Reading a nanobody interface, one variant at a time

The target is a bacterial large polyvalent protein associated domain-containing protein, or possibly one domain of it: MKTGLLEVMEQVRIYFKENLPKYTVLKIRKKSYHPDDSHLYMAAAKKDDGTYAVWTCWNQKLKSLNHGHYGLQSKEDCEKVMDGFYYSGDSG

The starting binder is a nanobody of 116 residues: QVQLVESGGGLVQPRGSLRLSCAASGFTSSIFDISWYRQAPGKEREMVSTIFPRVDFTNYSDSVKGRFTISRDNAKNTVYLHMNSLKPEDTAVYYCNAFAPFENPWGQGTQVTVSS

Computed backbone of the complex, before any changes:
């Protein structure tokens, strides 16, 4: 069952609705980071002014989003930002 | 643990230039991104610019786009904010911030003052 990601997706949408109502969530991604079996969740969202953002949080603290990049100009920029979190080691 | 040290702040005339440095040390994993933020007296801290070390992408707030450039020196583990065409409204304490696995450290800040 795909319970973890779906639960996080719902929590993120609720957070945006309650705290960031000018943003509409477009996409949520998950990236596992070791050695602690930690998961980074990334949400791409569009603001009412036409700009975009990517928000992140760690799964063990799903009570709030705690890092974001604002003023992105396109969905492609959001994808580039999210791809940046794929990089987990010093060299790769 | 990761430590960030800002430097390069000072007093500068309008339309002048400054280069801020953010030196990173003490980490054993890669940093996902490094950002500059600033906070003027009586205002909220705001994002200025972000660089992602392994992705060809940088971002700027509208208020600094075209005037500021963020860059990284691969050899020195240092990120720079090149500030040109400075204005009185750029006066603030500038902080760098890093996002890394389970760490989101801030520097102590460096003061930039733009006045005649």
């Amino acid at each position: 069952m795909k319970t973890g990601l779906l639960e996080v997706m719902e929590q993120v949408r609720i957070y945006f609705k309650e705290n960031l109502p000018k943003y509409t969530v477009l996409k949520i991604r998950k990236k596992s980071y070791h050695p602690d079996d930690s998961h980074l969740y990334m949400a791409a969202a569009k603001k009412d002014d036409g700009t975009y953002a990517v928000w992140t949080c760690w799964n063990q603290k799903l009570k709030s989003l705690n890092h974001g990049h604002y003023g992105l100009q396109s969905k492609e920029d959001c994808e580039k930002v999210m791809d940046g979190f794929y990089y987990s080691g010093d060299s790769g | 643990q990761v430590q960030l040290v800002e430097s390069g702040g000072g007093l500068v005339q309008p339309r002048g230039s400054l280069r801020l440095s953010c030196a990173a040390s003490g980490f054993t994993s890669s940093i996902f991104d490094i950002s500059w933020y600033r906070q003027a007296p009586g205002k909220e801290r705001e994002m200025v610019s972000t660089i992602f070390p392994r992705v060809d992408f940088t971002n700027y707030s509208d208020s600094v786009k075209g005037r500021f450039t963020i860059s990284r020196d691969n050899a020195k583990n240092t990120v720079y904010l090149h500030m040109n065409s400075l204005k009185p409204e750029d006066t603030a304490v500038y902080y760098c911030n890093a996002f890394a696995p389970f760490e989101n450290p801030w520097g102590q800040g460096t003061q930039v003052t733009v006045s005649s």

The site combines target strands, which carry Y33, T56, W58, H67, H69 and L72, with a helical stretch from D77 to F85 and nearby loop residues such as Y87. All three binder loops, CDR1, CDR2 and CDR3, reach it. Numbering is sequential along each chain and follows no antibody scheme. Every structure and every change in binding here is computed, and none is confirmed by measurement. Each variant is built on and compared with the current lead, initially the starting binder.

Binder F32 in CDR1 rests against target W58, F85 and Y87, while binder F57 in CDR2 lies across target L72, D77, K80 and V81. True or false: F32→L/F57→G strengthens predicted binding. False; it gets much weaker, and no reliable pose emerges. Leucine lacks a flat ring and glycine has no side chain, so lost packing is a plausible cause, though the two effects cannot be separated.

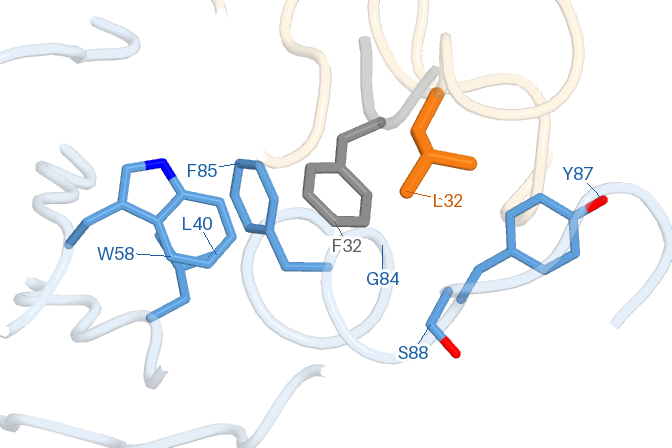
F32→L, overlaid on the earlier pose near target W58, F85 and Y87, with the old side chain gray, the new one orange and target residues blue, as in all the close-ups. The close-ups each come from a single predicted structure, whose polar contacts are dashed; the discussion ignores those that don't recur across predictions.

In CDR2, R54 only grazes target Y87, and the binder's N59 hydrogen-bonds to the backbone of target Y70 and touches L72. Is R54→M/N59→V likely to be harmful to binding? Yes, likely very harmful. The complex can no longer be modelled with confidence. Valine's side chain cannot form a hydrogen bond and methionine lacks arginine's charge; either could matter.

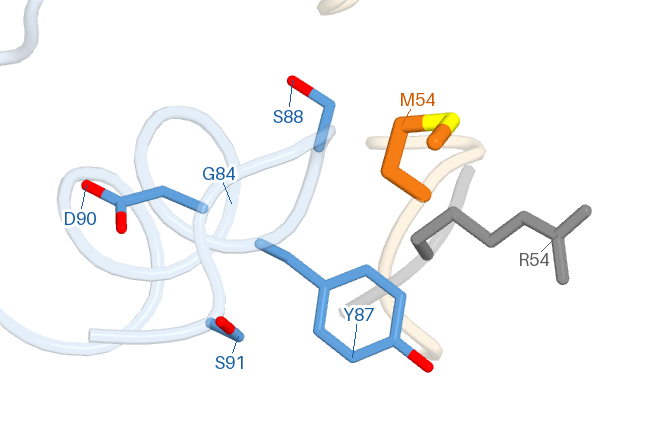
R54→M near target G84, Y87 and D90.

Binder F32 meets the target's aromatic cluster, and F52 in CDR2 sits against target H69 and V81. Will the target be bound less tightly after F32→I/F52→Y? Yes, far less tightly, by prediction, and the binder's placement becomes uncertain. Branched isoleucine may fit poorly among rings, or the added hydroxyl may lack room at position 52.

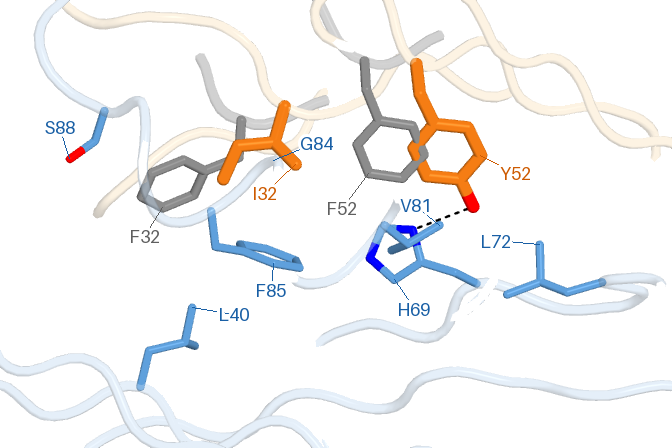
F32→I/F52→Y near target H69, V81 and F85.

F99 in CDR3 contacts target L40, T56, H67 and F85. True or false: F99→V improves modelled binding. False; binding falls sharply, with no dependable pose. This replacement comes alone, so the loss belongs to position 99. Valine is hydrophobic too, but probably too short to span those four residues.

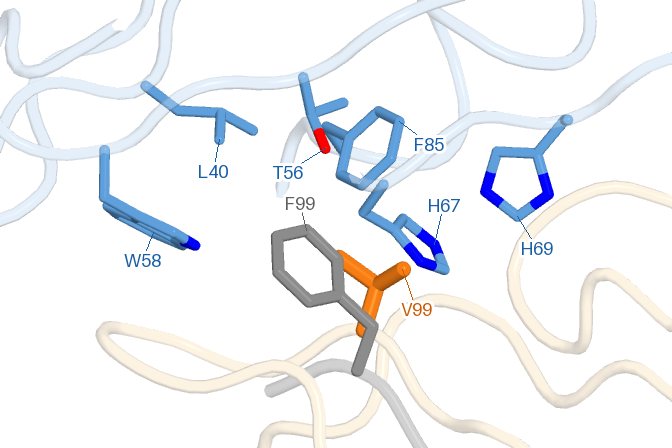
F99→V among target L40, T56, H67 and F85.

Further along CDR3, F102 leans on target S38 and W58, and N104 brushes target H67. Is F102→Y/N104→E likely to hurt binding? Yes, it is predicted to be plainly harmful. The pose is too uncertain to read contacts from, and this pair alone cannot tell us whether the hydroxyl or the new negative charge is responsible.

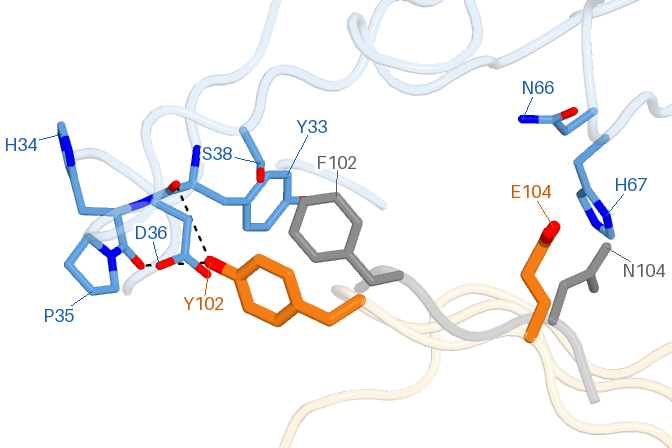
F102→Y/N104→E near target D36, S38 and H67.

The binder's P53 in CDR2 has no lasting contact with the target, and P101 in CDR3 just reaches target Y33 and W58. Should we expect looser binding after P53→F/P101→M? No, predicted binding is tighter, and this variant becomes the current lead. M101 settles against target Y33, while F53 still has no steady partner. Binder R54 also gains contact with target G84, and F99 with target H69. Methionine's long, flexible side chain suits an aromatic face, but removing either proline could also let a loop adjust, so the credit cannot be assigned.

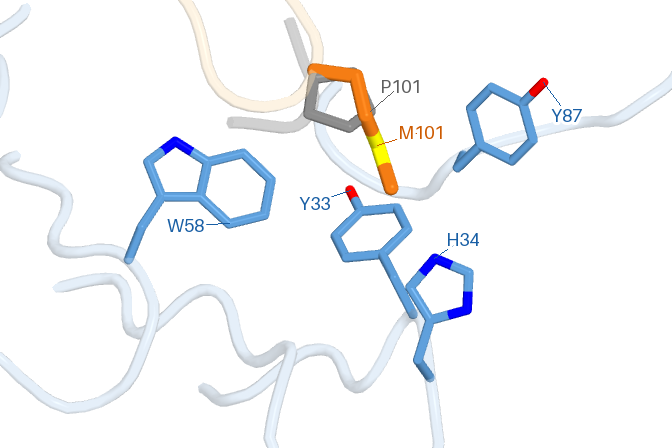
P101→M near target Y33 and W58.

In this lead, binder F99 touches target T56, H67, H69 and F85. True or false: F99→Y strengthens computed binding. True, binding improves, and Y99 joins the current lead. The ring keeps all four contacts, and the tyrosine adds hydrogen bonds to target T56 and W58, although binder N104 stops packing against target H67. The gain probably comes from placing a hydroxyl beside polar partners without giving up the ring.

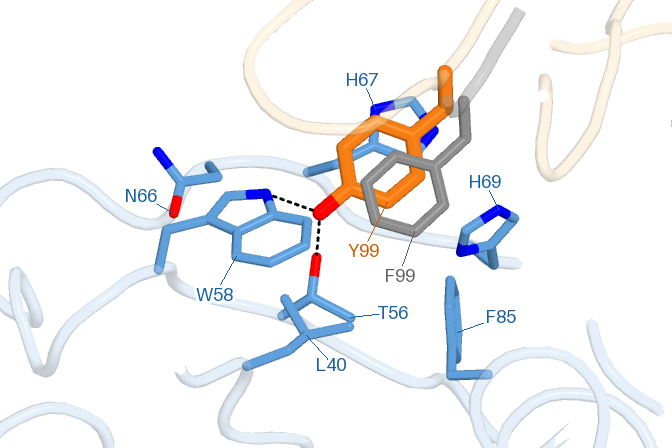
F99→Y among target T56, W58, H67, H69 and F85.

Binder F57 covers target L72, D77, K80 and V81. Is F57→H likely to damage binding? Yes, the predicted damage is severe, and no convincing pose remains. Histidine is aromatic, but smaller and more polar. Despite its two charged residues, this patch seems to want a nonpolar cover for L72, V81 and the hydrocarbon stem of K80.

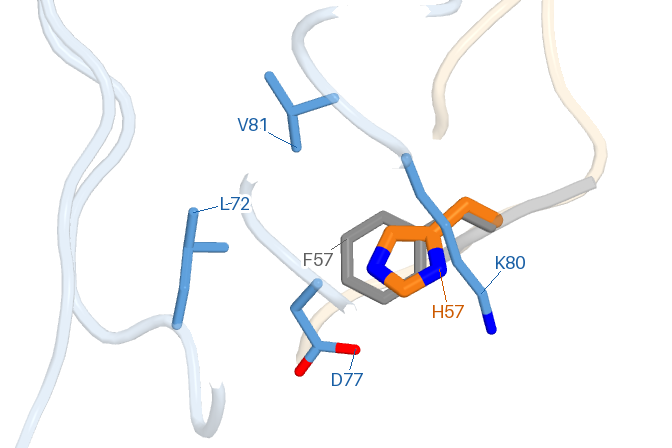
F57→H, overlaid on the earlier pose beside target L72, D77, K80 and V81.

Binder F57 lies on that same patch, and Y99 hydrogen-bonds to target T56 and W58. Will the modelled grip loosen after F57→N/Y99→H? Yes, greatly, and the docking is unreliable. Asparagine offers little hydrophobic surface, and histidine may not reach as far as tyrosine's hydroxyl. The earlier result at position 57 suggests that the first replacement could suffice.

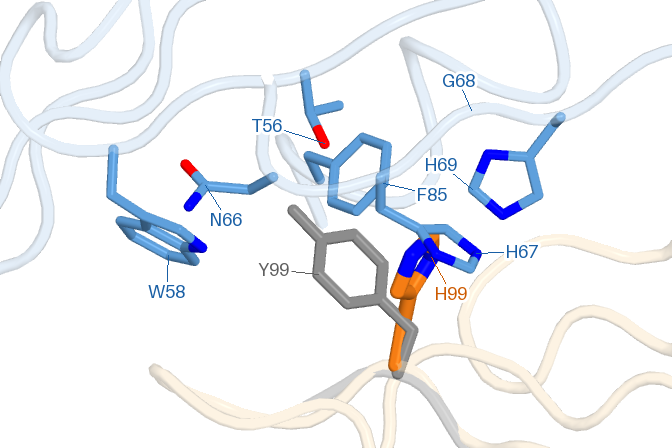
Y99→H, overlaid on the earlier pose near target T56, W58 and H67.

Binder F32 now contacts target Y33, W58 and F85, while R54 runs along target G84 and Y87. True or false: F32→L/R54→L raises predicted affinity. False; it drops steeply, leaving no trustworthy pose. One leucine removes a ring from among aromatic neighbours and the other removes a long, charged side chain. Either loss may contribute.

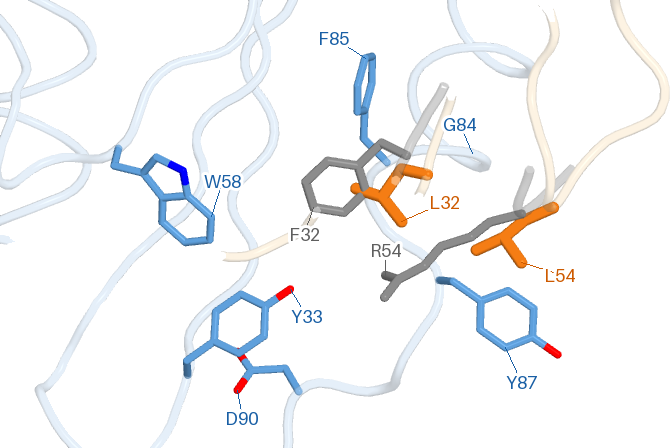
F32→L/R54→L near target Y33, W58, G84, F85 and Y87.

V55 in CDR2 sits against target D83 and G84, and binder Y99 combines packing with its two hydrogen bonds. Is V55→L/Y99→L likely to be harmful? Yes, strongly so in the prediction, which yields no settled arrangement. Leucine at 99 can supply neither the ring nor the hydrogen bonds, and at 55 it may crowd the target helix.

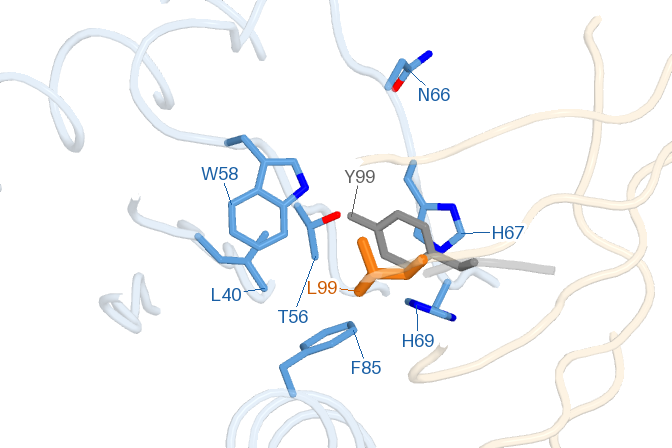
Y99→L among target T56, W58, H67 and F85.

In the current lead, binder N104 hydrogen-bonds to target H67. Will the target be held less tightly after N104→G? Yes, much less tightly, according to the model. G104 has no steady contact, and the pose shifts. Binder F32 trades target W58 and F85 for Y86, binder D33 loses its hydrogen bond to target H69 and meets F85, and binder F52 picks up target G84. Asparagine may help hold the pose through its bond, or glycine may make CDR3 too flexible.

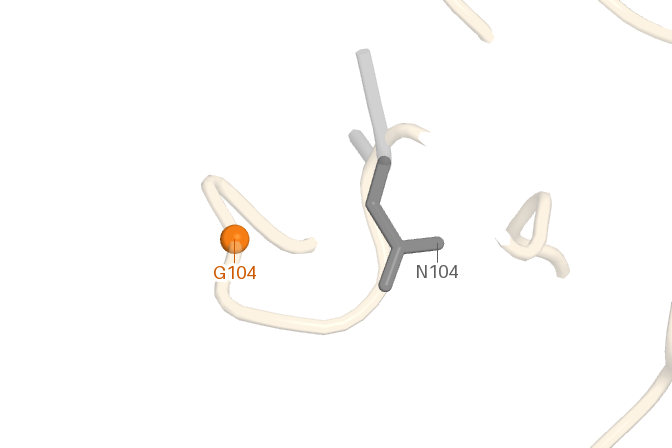
N104→G, with the old binder overlaid on the new pose and no target residue close enough to draw.

The binder's D33 in CDR1 hydrogen-bonds to and rests on target H69, and V55 adjoins target D83 and G84. True or false: D33→E/V55→L tightens predicted binding. False; binding is far weaker and the pose is unresolved. Both replacements keep their chemistry and add one carbon, which hints that at least one position has little room to spare.

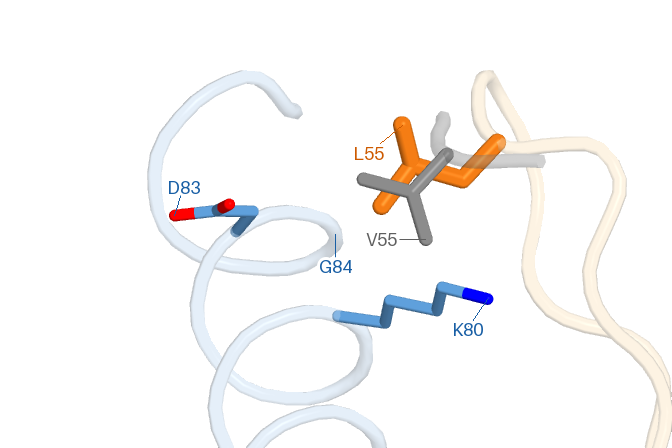
V55→L beside target K80, D83 and G84.

Binder R54 lies along target G84 and Y87. Is R54→V likely to harm binding? Yes, the computed loss is large. Yet V54 touches the same two residues, and the only contact lost is between binder Y99 and target H69, so the contacts explain little. Arginine's reach, or its charge near target D90, may be what counts.

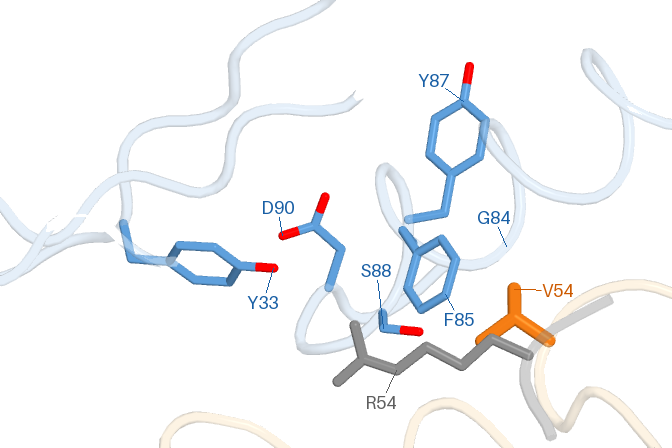
R54→V near target G84, Y87 and D90.

Binder Y99 bonds to target T56 and W58 and packs against T56, H67, H69 and F85. Will binding be looser after Y99→Q? Yes, it is predicted to be plainly looser. Q99 keeps the hydrogen bond to T56 and the packing against H67 and F85, but loses the rest, and binder N104 loses its bond to target H67. A polar tip apparently does only part of the job without the ring.

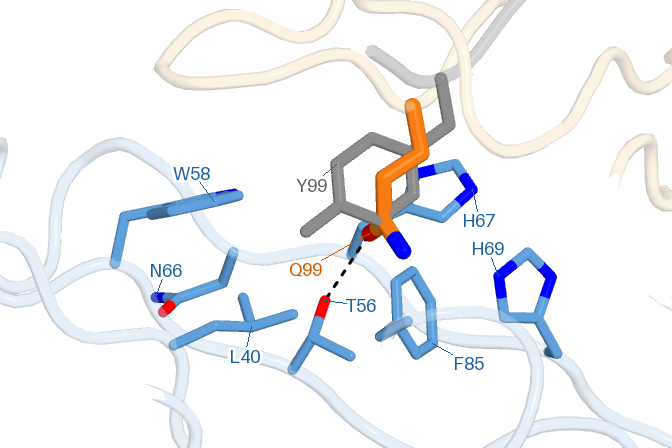
Y99→Q among target T56, W58, H67 and F85.

Binder R54 contacts target G84 and Y87, and F57 covers the patch around target L72 and V81. True or false: R54→S/F57→D improves expected binding. False; it weakens greatly, and no credible pose is found. Both positions have already proved sensitive on their own. Serine gives up reach and charge, while aspartate may be repelled by target D77.

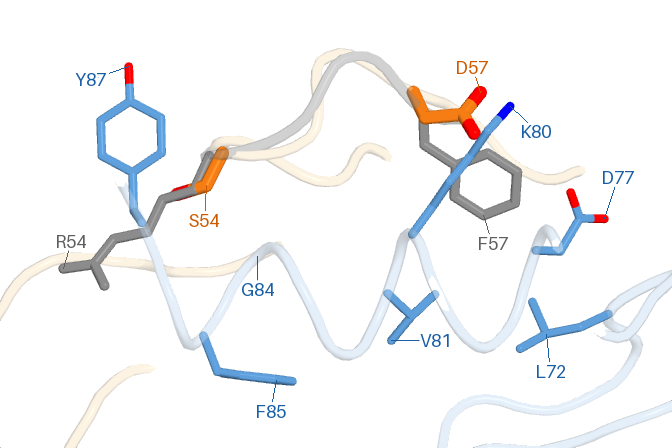
R54→S/F57→D, overlaid on the earlier pose near target L72, D77, V81 and Y87.

Binder F32 nestles against target Y33, W58 and F85, and binder D33 bonds to target H69. Is F32→I/D33→N likely to be detrimental? Yes, predicted binding suffers heavily. I32 touches target F85 and Y86, and N33 only skims H69 and F85. Binder R54 exchanges target G84 for Y86, F52 gains G84, and F102 leaves W58. The ring, the carboxylate or both seem to keep the binder aligned.

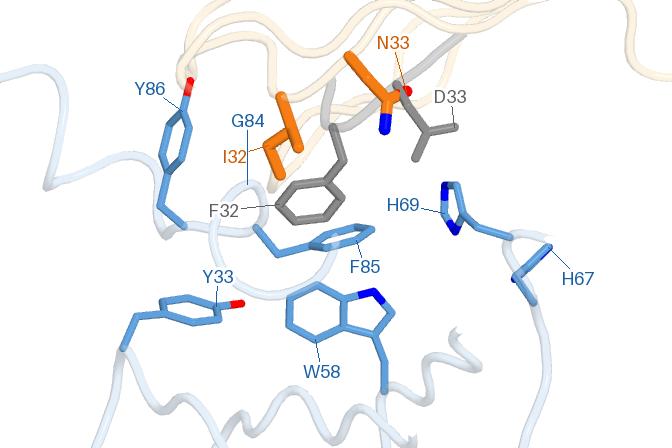
F32→I/D33→N near target Y33, W58, H69, F85 and Y86.

Binder F102 rests on target S38 and W58. Will the target be bound less tightly after F102→Y? No, about equally tightly in the model, and the current lead stays. Y102 keeps both contacts and adds a hydrogen bond to S38, which perhaps only replaces one to water. This points to N104→E as the trouble in the earlier pair, though that was built on a different lead.

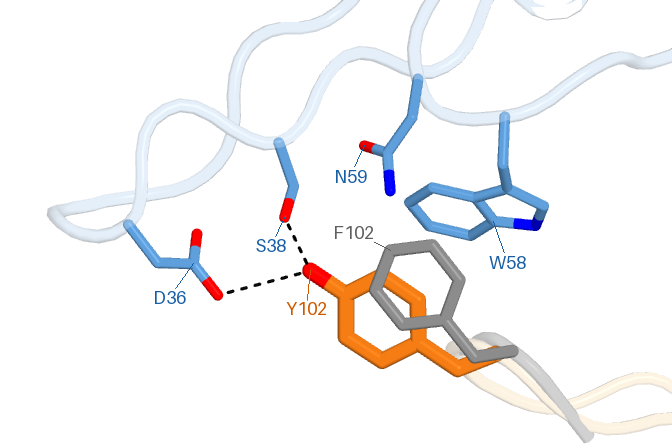
F102→Y beside target S38 and W58.

T28 in CDR1 makes no consistent target contact, and binder F102 touches target S38 and W58. True or false: T28→V/F102→L strengthens predicted binding. True, binding improves, and both replacements enter the current lead. V28 stays out of steady contact, L102 packs only against target W58, and binder Y99 no longer packs against target T56, though it still bonds to it. These contacts do not explain the gain, which could come from either replacement.

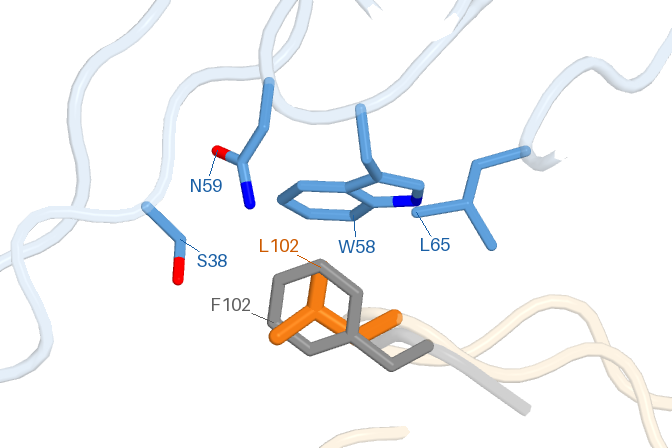
F102→L beside target S38 and W58.

The best design overall carries T28→V/P53→F/F99→Y/P101→M/F102→L. It is predicted to bind far better than the start, with moderate confidence in its interface, and its sequence is: QVQLVESGGGLVQPRGSLRLSCAASGFVSSIFDISWYRQAPGKEREMVSTIFFRVDFTNYSDSVKGRFTISRDNAKNTVYLHMNSLKPEDTAVYYCNAYAMLENPWGQGTQVTVSS

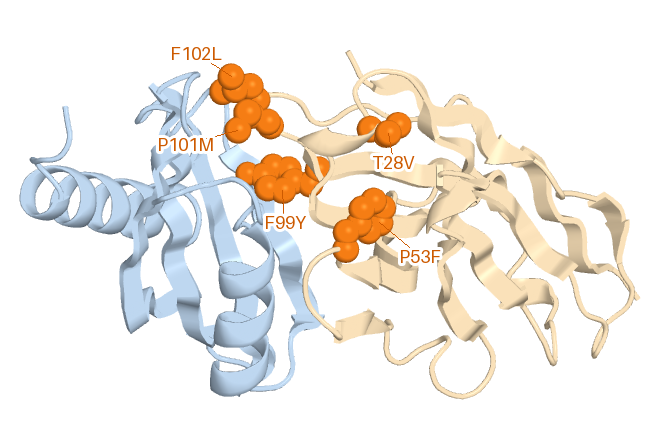
The final complex, with the target pale blue, the binder pale orange and the side chains that differ from the start as orange spheres.

So what does this target want? The predictions favor tyrosine at binder position 99, with a ring against target H67, H69 and F85 and hydrogen bonds to T56 and W58. They favor a nonpolar ring at 57 over target L72 and V81, arginine at 54 along target G84 and Y87, and asparagine at 104 beside target H67. Each of these rests on a single replacement.

Paired replacements give weaker support for keeping binder F32 among target Y33, W58 and F85, binder D33 and F52 at target H69, a compact V55 against the helix, and N59 by target L72. Methionine at 101 and leucine at 102 appear to suit the target's aromatic edge, although each arrives with a partner that makes no steady contact.

The predictions discourage smaller or more polar side chains at 57, loss of the ring at 99 and probably at 32, a short side chain at 54, and glycine or probably glutamate at 104. An added hydrogen bond is no guarantee either: the same hydroxyl improves modelled binding at 99 and leaves it essentially unchanged at 102.